Fitting a Minibinder to the Surface of SoxS

A surface that mixes hydrophobic side chains, exposed backbone and charged groups poses a chemical problem: a binder must shed water from the oily parts without leaving polar atoms buried and unpaired. The site considered here, on the SoxS protein of Alphaproteobacteria, is such a surface. A 73-residue minibinder meets it with two helices and an N-terminal loop.

Target sequence: MMLALALPAAAAELVMIDREGCGYCIAWKKEIGPAYPNTDLGQFAPLRVVNIREGEPDGVSFARPVLFTPTFILIEDGAELARIEGYPGEDFFWGLLEKMLKENTDFVGSS

Starting binder sequence: DKKRIRFDKDGDLVKEFKNLVKFSEDFYKDNYENLKDELSEEELEKFAEFHKEIVKSRTKEFVEFAKEDLKNQ

Co-folded model of the target and the binder:
Amino acid sequence: MMLALALPAAAAELVMIDREGCGYCIAWKKEIGPAYPNTDLGQFAPLRVVNIREGEPDGVSFARPVLFTPTFILIEDGAELARIEGYPGEDFFWGLLEKMLKENTDFVGSS
Amino acid sequence: DKKRIRFDKDGDLVKEFKNLVKFSEDFYKDNYENLKDELSEEELEKFAEFHKEIVKSRTKEFVEFAKEDLKNQ
Repeated sequence: MMLALALPAAAAELVMIDREGCGYCIAWKKEIGPAYPNTDLGQFAPLRVVNIREGEPDGVSFARPVLFTPTFILIEDGAELARIEGYPGEDFFWGLLEKMLKENTDFVGSS
Repeated sequence: DKKRIRFDKDGDLVKEFKNLVKFSEDFYKDNYENLKDELSEEELEKFAEFHKEIVKSRTKEFVEFAKEDLKNQ
């Protein structure tokens, strides 16, 4: 029996740490959220939303404590590769995210 | 749909810089007011230091993106 052992490039994930009443979290979900899953970035690193009070999800290890919401953590194979603390603006954030994926994964804009 | 910062063609660079300035002021206040009761005094001190480093990093990144965008025009 042949087992597909390798995770595809889309096995990376973007973990968004949020909290209740977080204005910048709401802004991100309004401005980026609807488009994200339809982009090459979002298909490569699907979004996972985690409340700050939940801490690290099972099987995931953050490199350092989360002190700010929103915080976006790039996870691959259960380990943090990099993060973006904060949501400083829509166009700027797309650039930050692309840079982070290109620098830390084999992302090149296609699966 | 992915967007990139566009140096001054549509005013997007100026808009994004204003967003960064507003972020620098509001992000700290919003997070501090909601987290101060959840963090120790030591964690709050690190929070303030960490915020300064975040703003510094975002500013450097913004400048680099603006330079790169200009090169590609």

Nothing was tested at the bench; all structures and effects on binding are computed predictions. Each round edits the binder and is compared with the baseline, the best design so far. Target residues are always marked as such.

Round 1. The edit is tyrosine in place of Phe23, which rests on target Tyr24, Gly86, Tyr87 and Pro88 from the first helix. It is predicted to be damaging and is not kept. No reliable pose emerges, but the added hydroxyl may lack room or a partner.

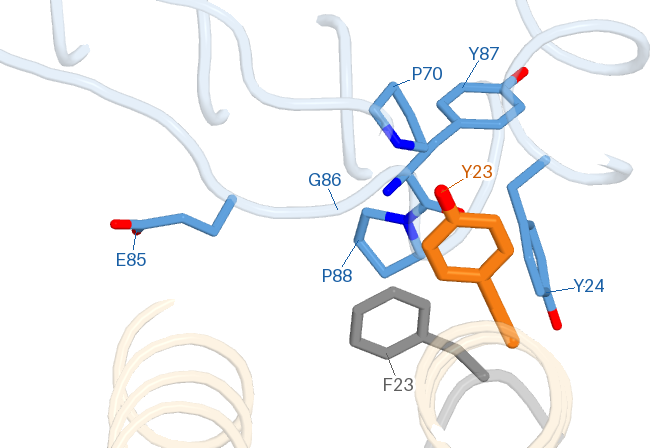
Tyrosine (orange) in place of Phe23 (gray), overlaid on the earlier pose, with target residues including Tyr24 and Pro88 in blue. Only one of the repeated predictions is pictured each time, with dashes for its possible hydrogen bonds; some don't hold up in repeat predictions, and the text doesn't count them.

Round 2. Leucine goes in place of Asp1, which has no steady contact, and tyrosine in place of Asn34, which lies against target Arg19. The pair is predicted to be advantageous and enters the baseline. Tyr34 keeps that contact and adds a hydrogen bond to target Arg53, while Leu1 stays free. Tyrosine's longer reach is a plausible cause, though the edits are not separated.

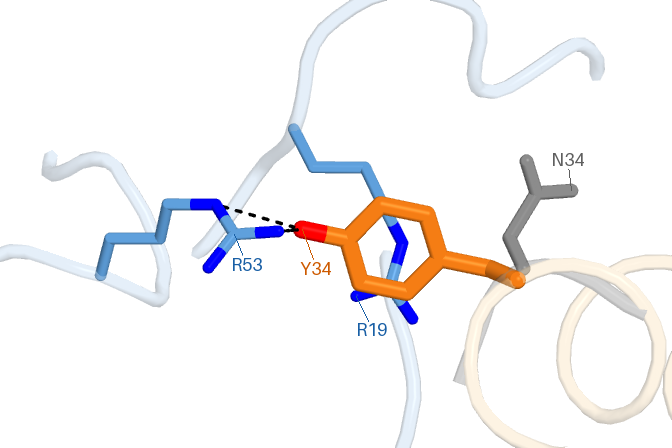
Tyrosine in place of Asn34, with target Arg19 and Arg53.

Round 3. Threonine in place of Arg4, which grazes target Asp91, accompanies isoleucine in place of Phe62, a second-helix contact for target Phe92. Together they are predicted to be severely damaging, and both are dropped. The binder cannot be placed with confidence; losing an aromatic pairing may contribute.

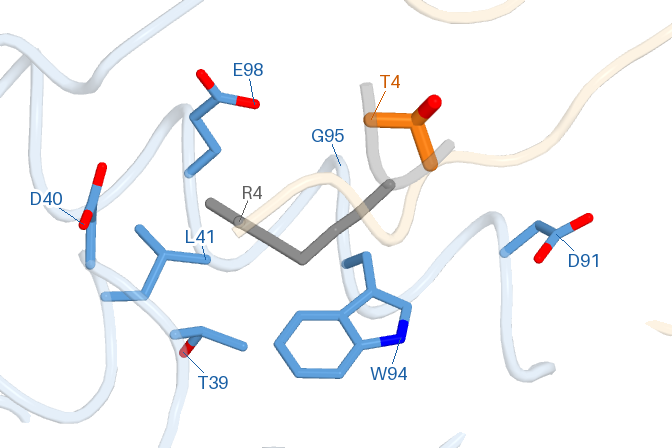
Threonine in place of Arg4, overlaid on the earlier pose near target Asp91 and Trp94.

Round 4. Tyrosine in place of Phe23 returns on the updated baseline, where the ring still covers target Tyr24 and Gly86 through Pro88. Here it is predicted to be strongly damaging. The pose is again uncertain, consistent with a site that suits a wholly nonpolar ring.

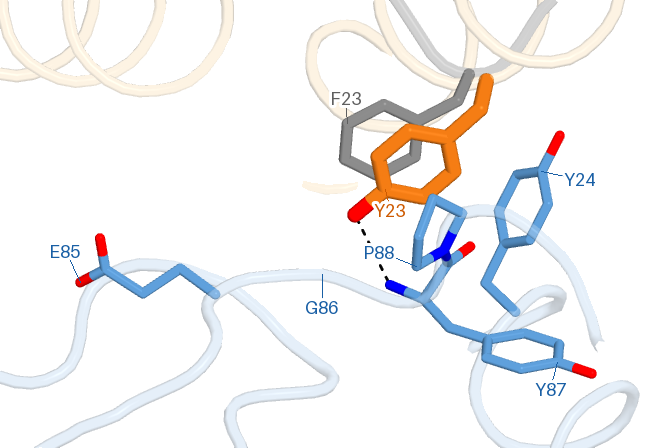
Tyrosine in place of Phe23, with target Tyr24, Tyr87 and Pro88.

Round 5. Leucine stands in place of Lys3, a loop residue with no steady contact in this baseline. The edit is predicted to be tolerated, with essentially no change, so lysine stays. Leucine finds no partner either, which probably explains the indifference.

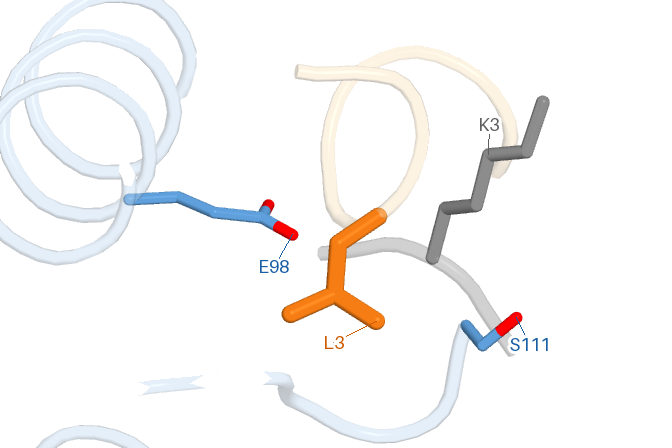
Leucine in place of Lys3, with target Glu98 and Ser111.

Round 6. This round combines valine in place of Phe23, over target Tyr24 and Pro88, with phenylalanine in place of Tyr34, which engages target Arg19 and Arg53. The combination is predicted to be highly damaging. No dependable pose results. Valine's shorter reach and the missing hydroxyl at position 34 could each matter.

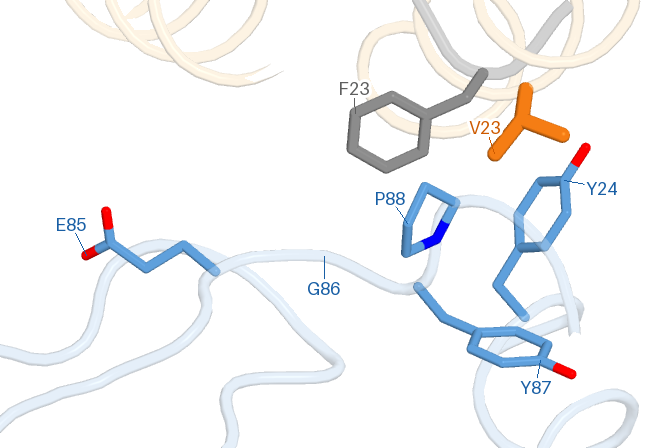
Valine in place of Phe23, with target Tyr24 and Pro88.

Round 7. The second helix receives valine in place of Ile54, which touches target Phe68 and Glu85, and leucine in place of Phe65, which covers target Phe92, Gly95, Leu96 and Lys99. These edits are predicted to be damaging. The new contacts are uncertain, but both side chains shrink and may leave gaps.

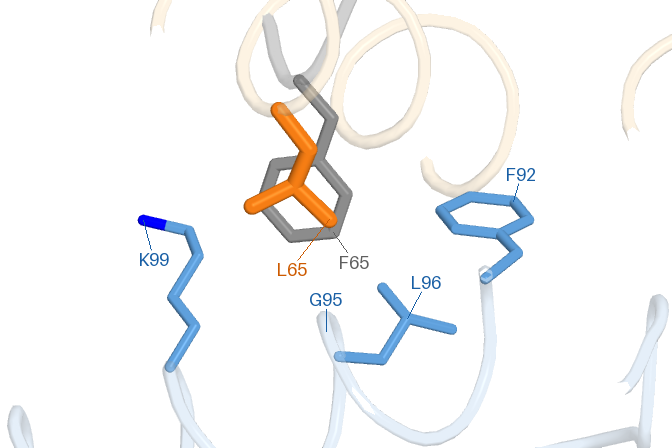
Leucine in place of Phe65, with target Phe92, Gly95, Leu96 and Lys99.

Round 8. Tyrosine in place of Phe27, which lies on target Phe68, Glu85 and Gly86, comes with aspartate in place of Glu64, which brushes target Lys99. The result is predicted to be very damaging. Without a trustworthy pose, suspicion falls tentatively on the hydroxyl added at the more enclosed position.

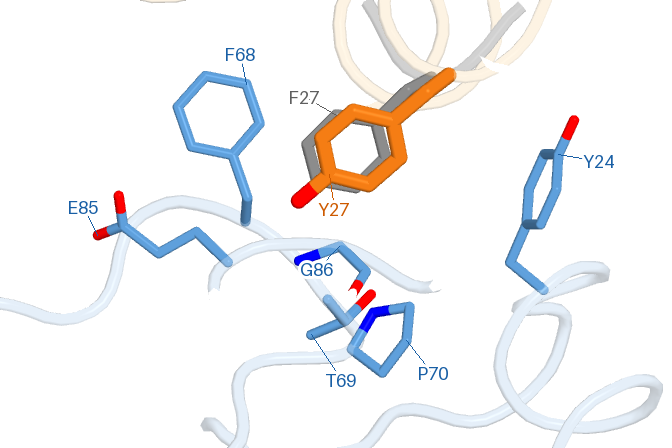
Tyrosine in place of Phe27, with target Phe68, Glu85 and Gly86.

Round 9. The edit is serine in place of Asn31, which touches target Phe68 and hydrogen-bonds to target Arg19 and Thr69, including the latter's backbone. Even alone, it is predicted to be severely damaging. The binder's placement becomes unclear; serine is probably too short to reproduce the amide's hydrogen bonds.

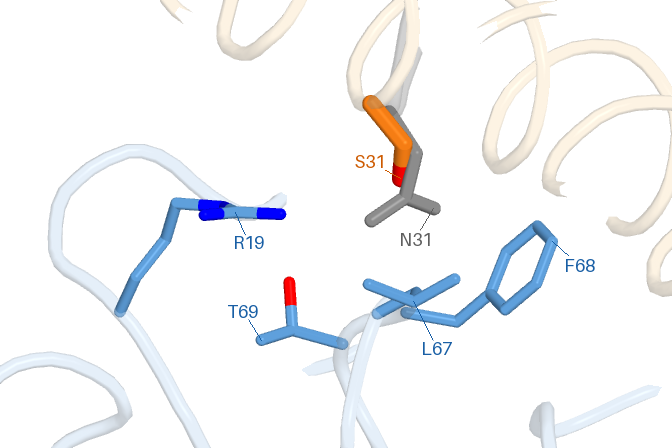
Serine in place of Asn31, overlaid on the earlier pose near target Arg19, Phe68 and Thr69.

Round 10. Phenylalanine goes in place of Asp8, a loop residue without a steady partner. This is predicted to be strongly advantageous and is carried forward. Phe8 settles against target Phe92. The loop's contacts shift too: binder Phe7 meets target Gly95 and the backbone of binder Lys9 hydrogen-bonds to target Asp91, while binder Ile5 lets go. Covering an exposed ring likely helps, as may removing a negative charge near an acidic residue.

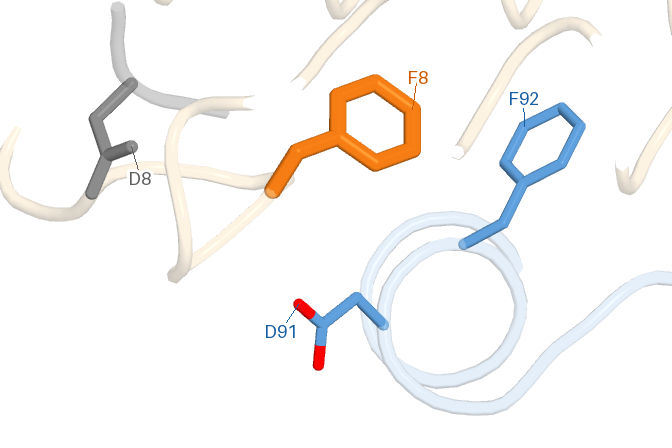
Phenylalanine in place of Asp8, with the old binder overlaid on the new pose beside target Asp91 and Phe92.

Round 11. Tyrosine in place of Phe8, on target Phe92, is paired with methionine in place of Glu61, on target Phe92 and Leu96. The pair is predicted to be highly damaging and is set aside. Met61 keeps its neighbors and adds target Lys99, but Tyr8 loses steady contact. That loss suggests the hydroxyl disturbs the loop's seating, although methionine may share the blame.

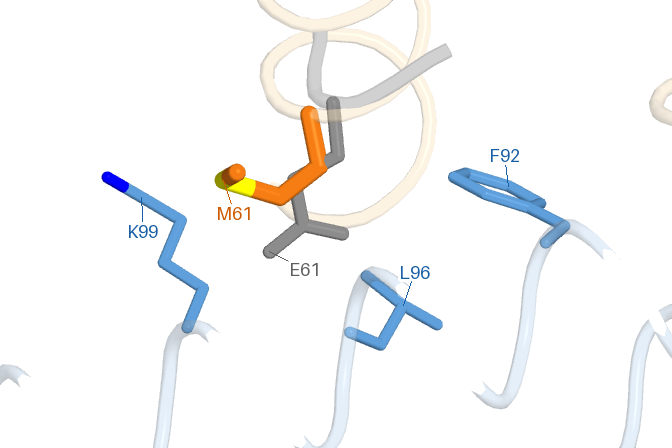
Methionine in place of Glu61, with target Phe92, Leu96 and Lys99.

Round 12. The edits are phenylalanine in place of Asn31, which bonds to the backbone of target Thr69, and aspartate in place of Phe65, which covers the patch around target Leu96. They are predicted to be severely damaging. No credible pose forms, perhaps because one removes a hydrogen-bonding group and the other brings charge to a nonpolar surface.

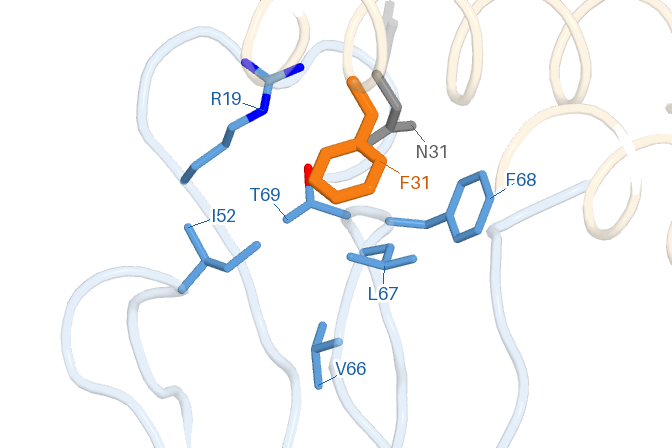
Phenylalanine in place of Asn31, overlaid on the earlier pose near target Phe68 and Thr69.

Round 13. Serine goes in place of Leu1, still without a partner, and asparagine in place of Ile54, against target Phe68 and Glu85. Predicted to be advantageous, both join the baseline. Ser1 stays free, Asn54 hydrogen-bonds to target Glu85, and binder Phe27 gains contact with target Tyr24 and Thr69, though some other contacts lapse. An amide plausibly suits the neighboring carboxylate better than a hydrocarbon does, but its effect is not isolated.

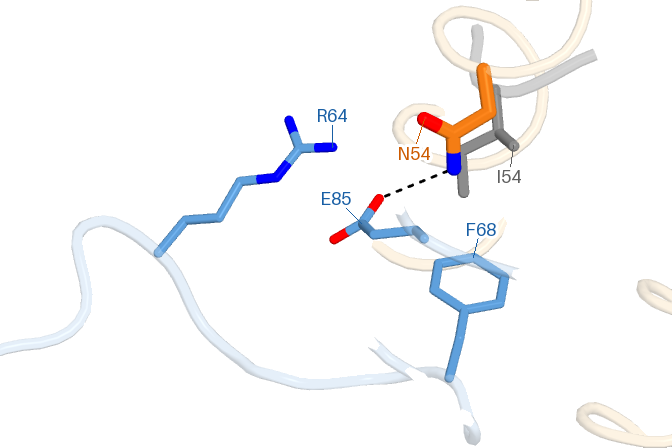
Asparagine in place of Ile54, with target Arg64, Phe68 and Glu85.

Round 14. Lysine in place of Glu16, which sits near the like charge of target Asp91, accompanies serine in place of Phe23, over target Tyr24 and Pro88. The variant is predicted to be very damaging and is discarded. Its pose is unresolved; losing the ring probably outweighs any relief of repulsion.

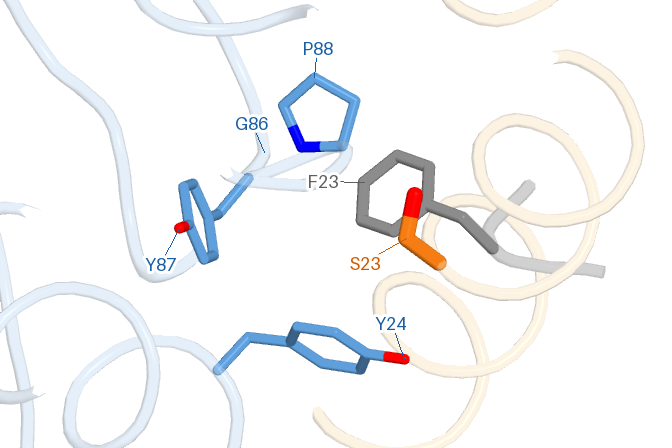
Serine in place of Phe23, with target Tyr24, Gly86, Tyr87 and Pro88.

Round 15. This round puts tyrosine in place of Phe47, which covers target Leu67 and Phe68, and threonine in place of Asn54, the partner of target Glu85. The effect is predicted to be strongly damaging. Tyr47 loses target Leu67, and Thr54 only skims the surface, without the hydrogen bond. Either loss could be responsible.

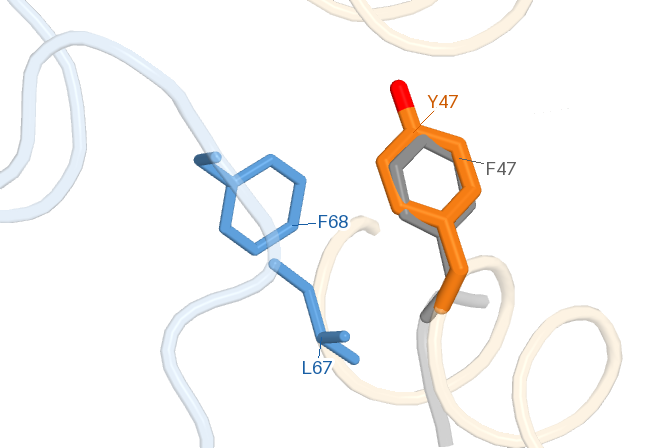
Tyrosine in place of Phe47, with target Leu67 and Phe68.

Round 16. Arginine stands in place of Leu20, on target Phe92, and alanine in place of Phe50, which spans target Arg64, Pro65, Leu67 and Phe68. Jointly they are predicted to be highly damaging. Ala50 retains only target Phe68. Arg20 still touches target Phe92, but binder Phe8 no longer does, so hydrophobic packing seems to suffer in both regions.

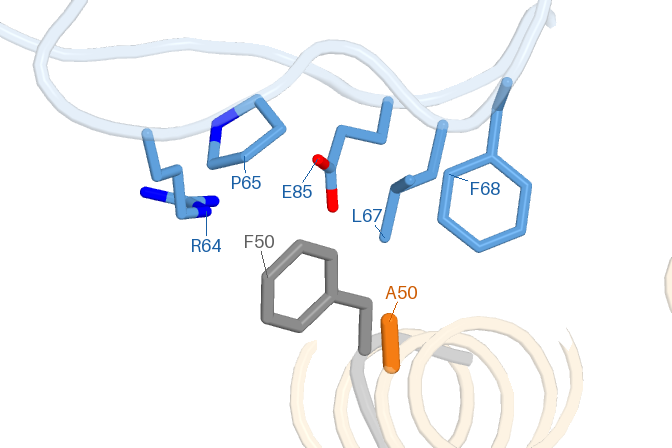
Alanine in place of Phe50, with target Arg64, Pro65, Leu67 and Phe68.

Round 17. Tyrosine in place of Phe27, nestled among target Tyr24, Phe68, Thr69, Glu85 and Gly86, joins serine in place of Asn54, bonded to target Glu85. This is predicted to be severely damaging. Tyr27 gains hydrogen bonds to the backbone of target Pro70 and Gly86 but leaves target Tyr24, while Ser54 disengages. The new bonds may not repay the lost contacts and the cost of stripping water from a hydroxyl.

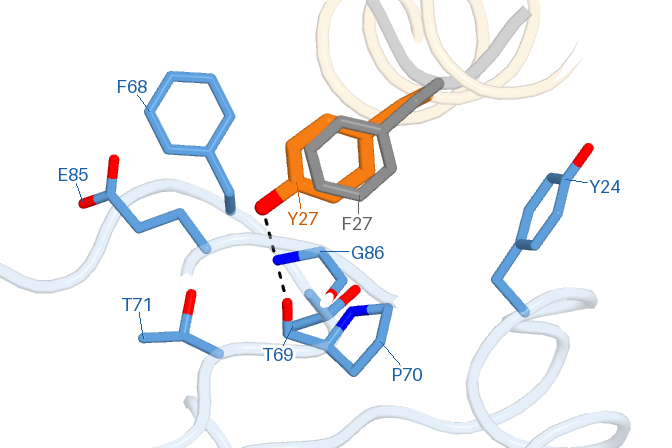
Tyrosine in place of Phe27, with target Phe68, Pro70 and Gly86.

Round 18. Leucine goes in place of Phe47, on target Leu67 and Phe68, and isoleucine in place of Asn54, bonded to target Glu85. The pairing is predicted to be very damaging. Leu47 keeps the same neighbors, while Ile54 trades the hydrogen bond for packing. Reversing the edit at position 54 probably contributes, and leucine may fill its space less well than a ring.

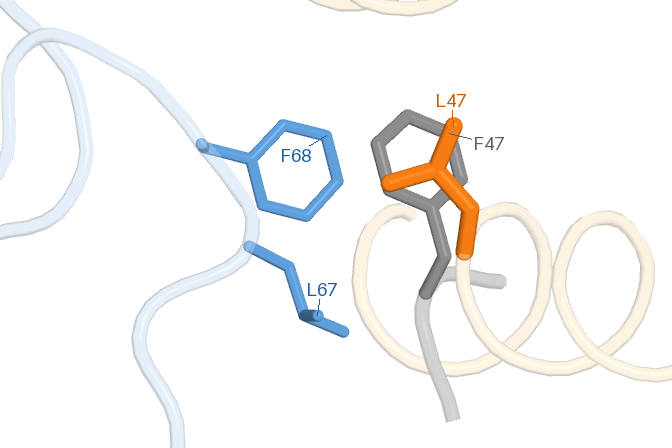
Leucine in place of Phe47, with target Leu67 and Phe68.

Round 19. Isoleucine in place of Phe23, over target Tyr24 and Gly86 through Pro88, comes with leucine in place of Tyr34, which now rests only on target Arg19. These edits are predicted to be strongly damaging. Leu34 keeps that contact and adds target Gly21, but Ile23 misses target Gly86 and Tyr87. A branched chain apparently cannot cover this loop as a flat ring does, though both edits may contribute.

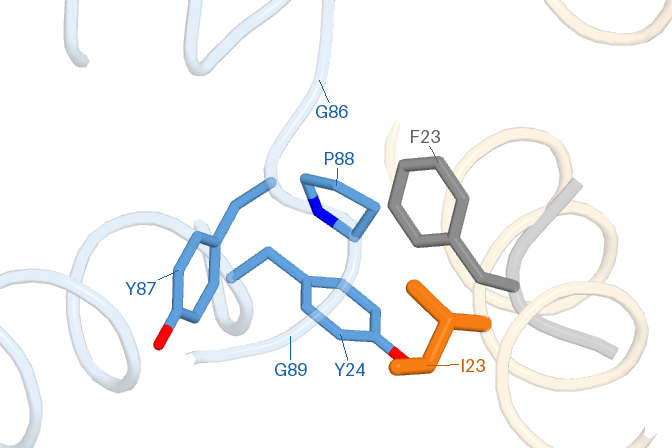
Isoleucine in place of Phe23, with target Tyr24, Gly86, Tyr87 and Pro88.

The best design is the baseline from round 13, carrying Ser1, Phe8, Tyr34 and Asn54. It is predicted to be far better than the starting binder, and its interface is modelled with confidence.

Final binder sequence: SKKRIRFFKDGDLVKEFKNLVKFSEDFYKDNYEYLKDELSEEELEKFAEFHKENVKSRTKEFVEFAKEDLKNQ

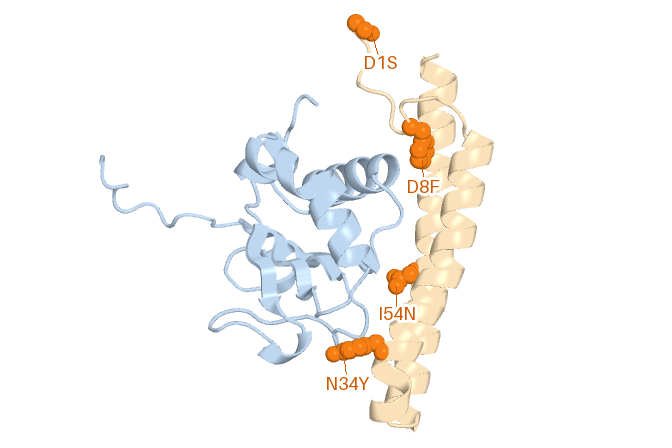
The final complex, with the target pale blue, the binder pale orange and side chains that differ from the start as orange spheres.

The predictions favor a binder that lays phenylalanines across the nonpolar parts of SoxS. Binder Phe23 and Phe27 cover the region around target Tyr24 and Gly86; binder Phe47 and Phe50 cover target Leu67 and Phe68; and binder Phe8, Phe62 and Phe65 gather around target Phe92. Among these rings, amides are favored: binder Asn31 for the backbone of target Thr69, and binder Asn54 for target Glu85. Tyrosine appears to suit position 34, beside target Arg19. The evidence is clearest at binder positions 8, 23 and 31, each of which was edited alone.

The predictions argue against shrinking the interface rings, adding hydroxyls to the phenylalanines, or shortening the asparagines. They favor keeping broad nonpolar contact, with polar side chains just long enough to reach their partners.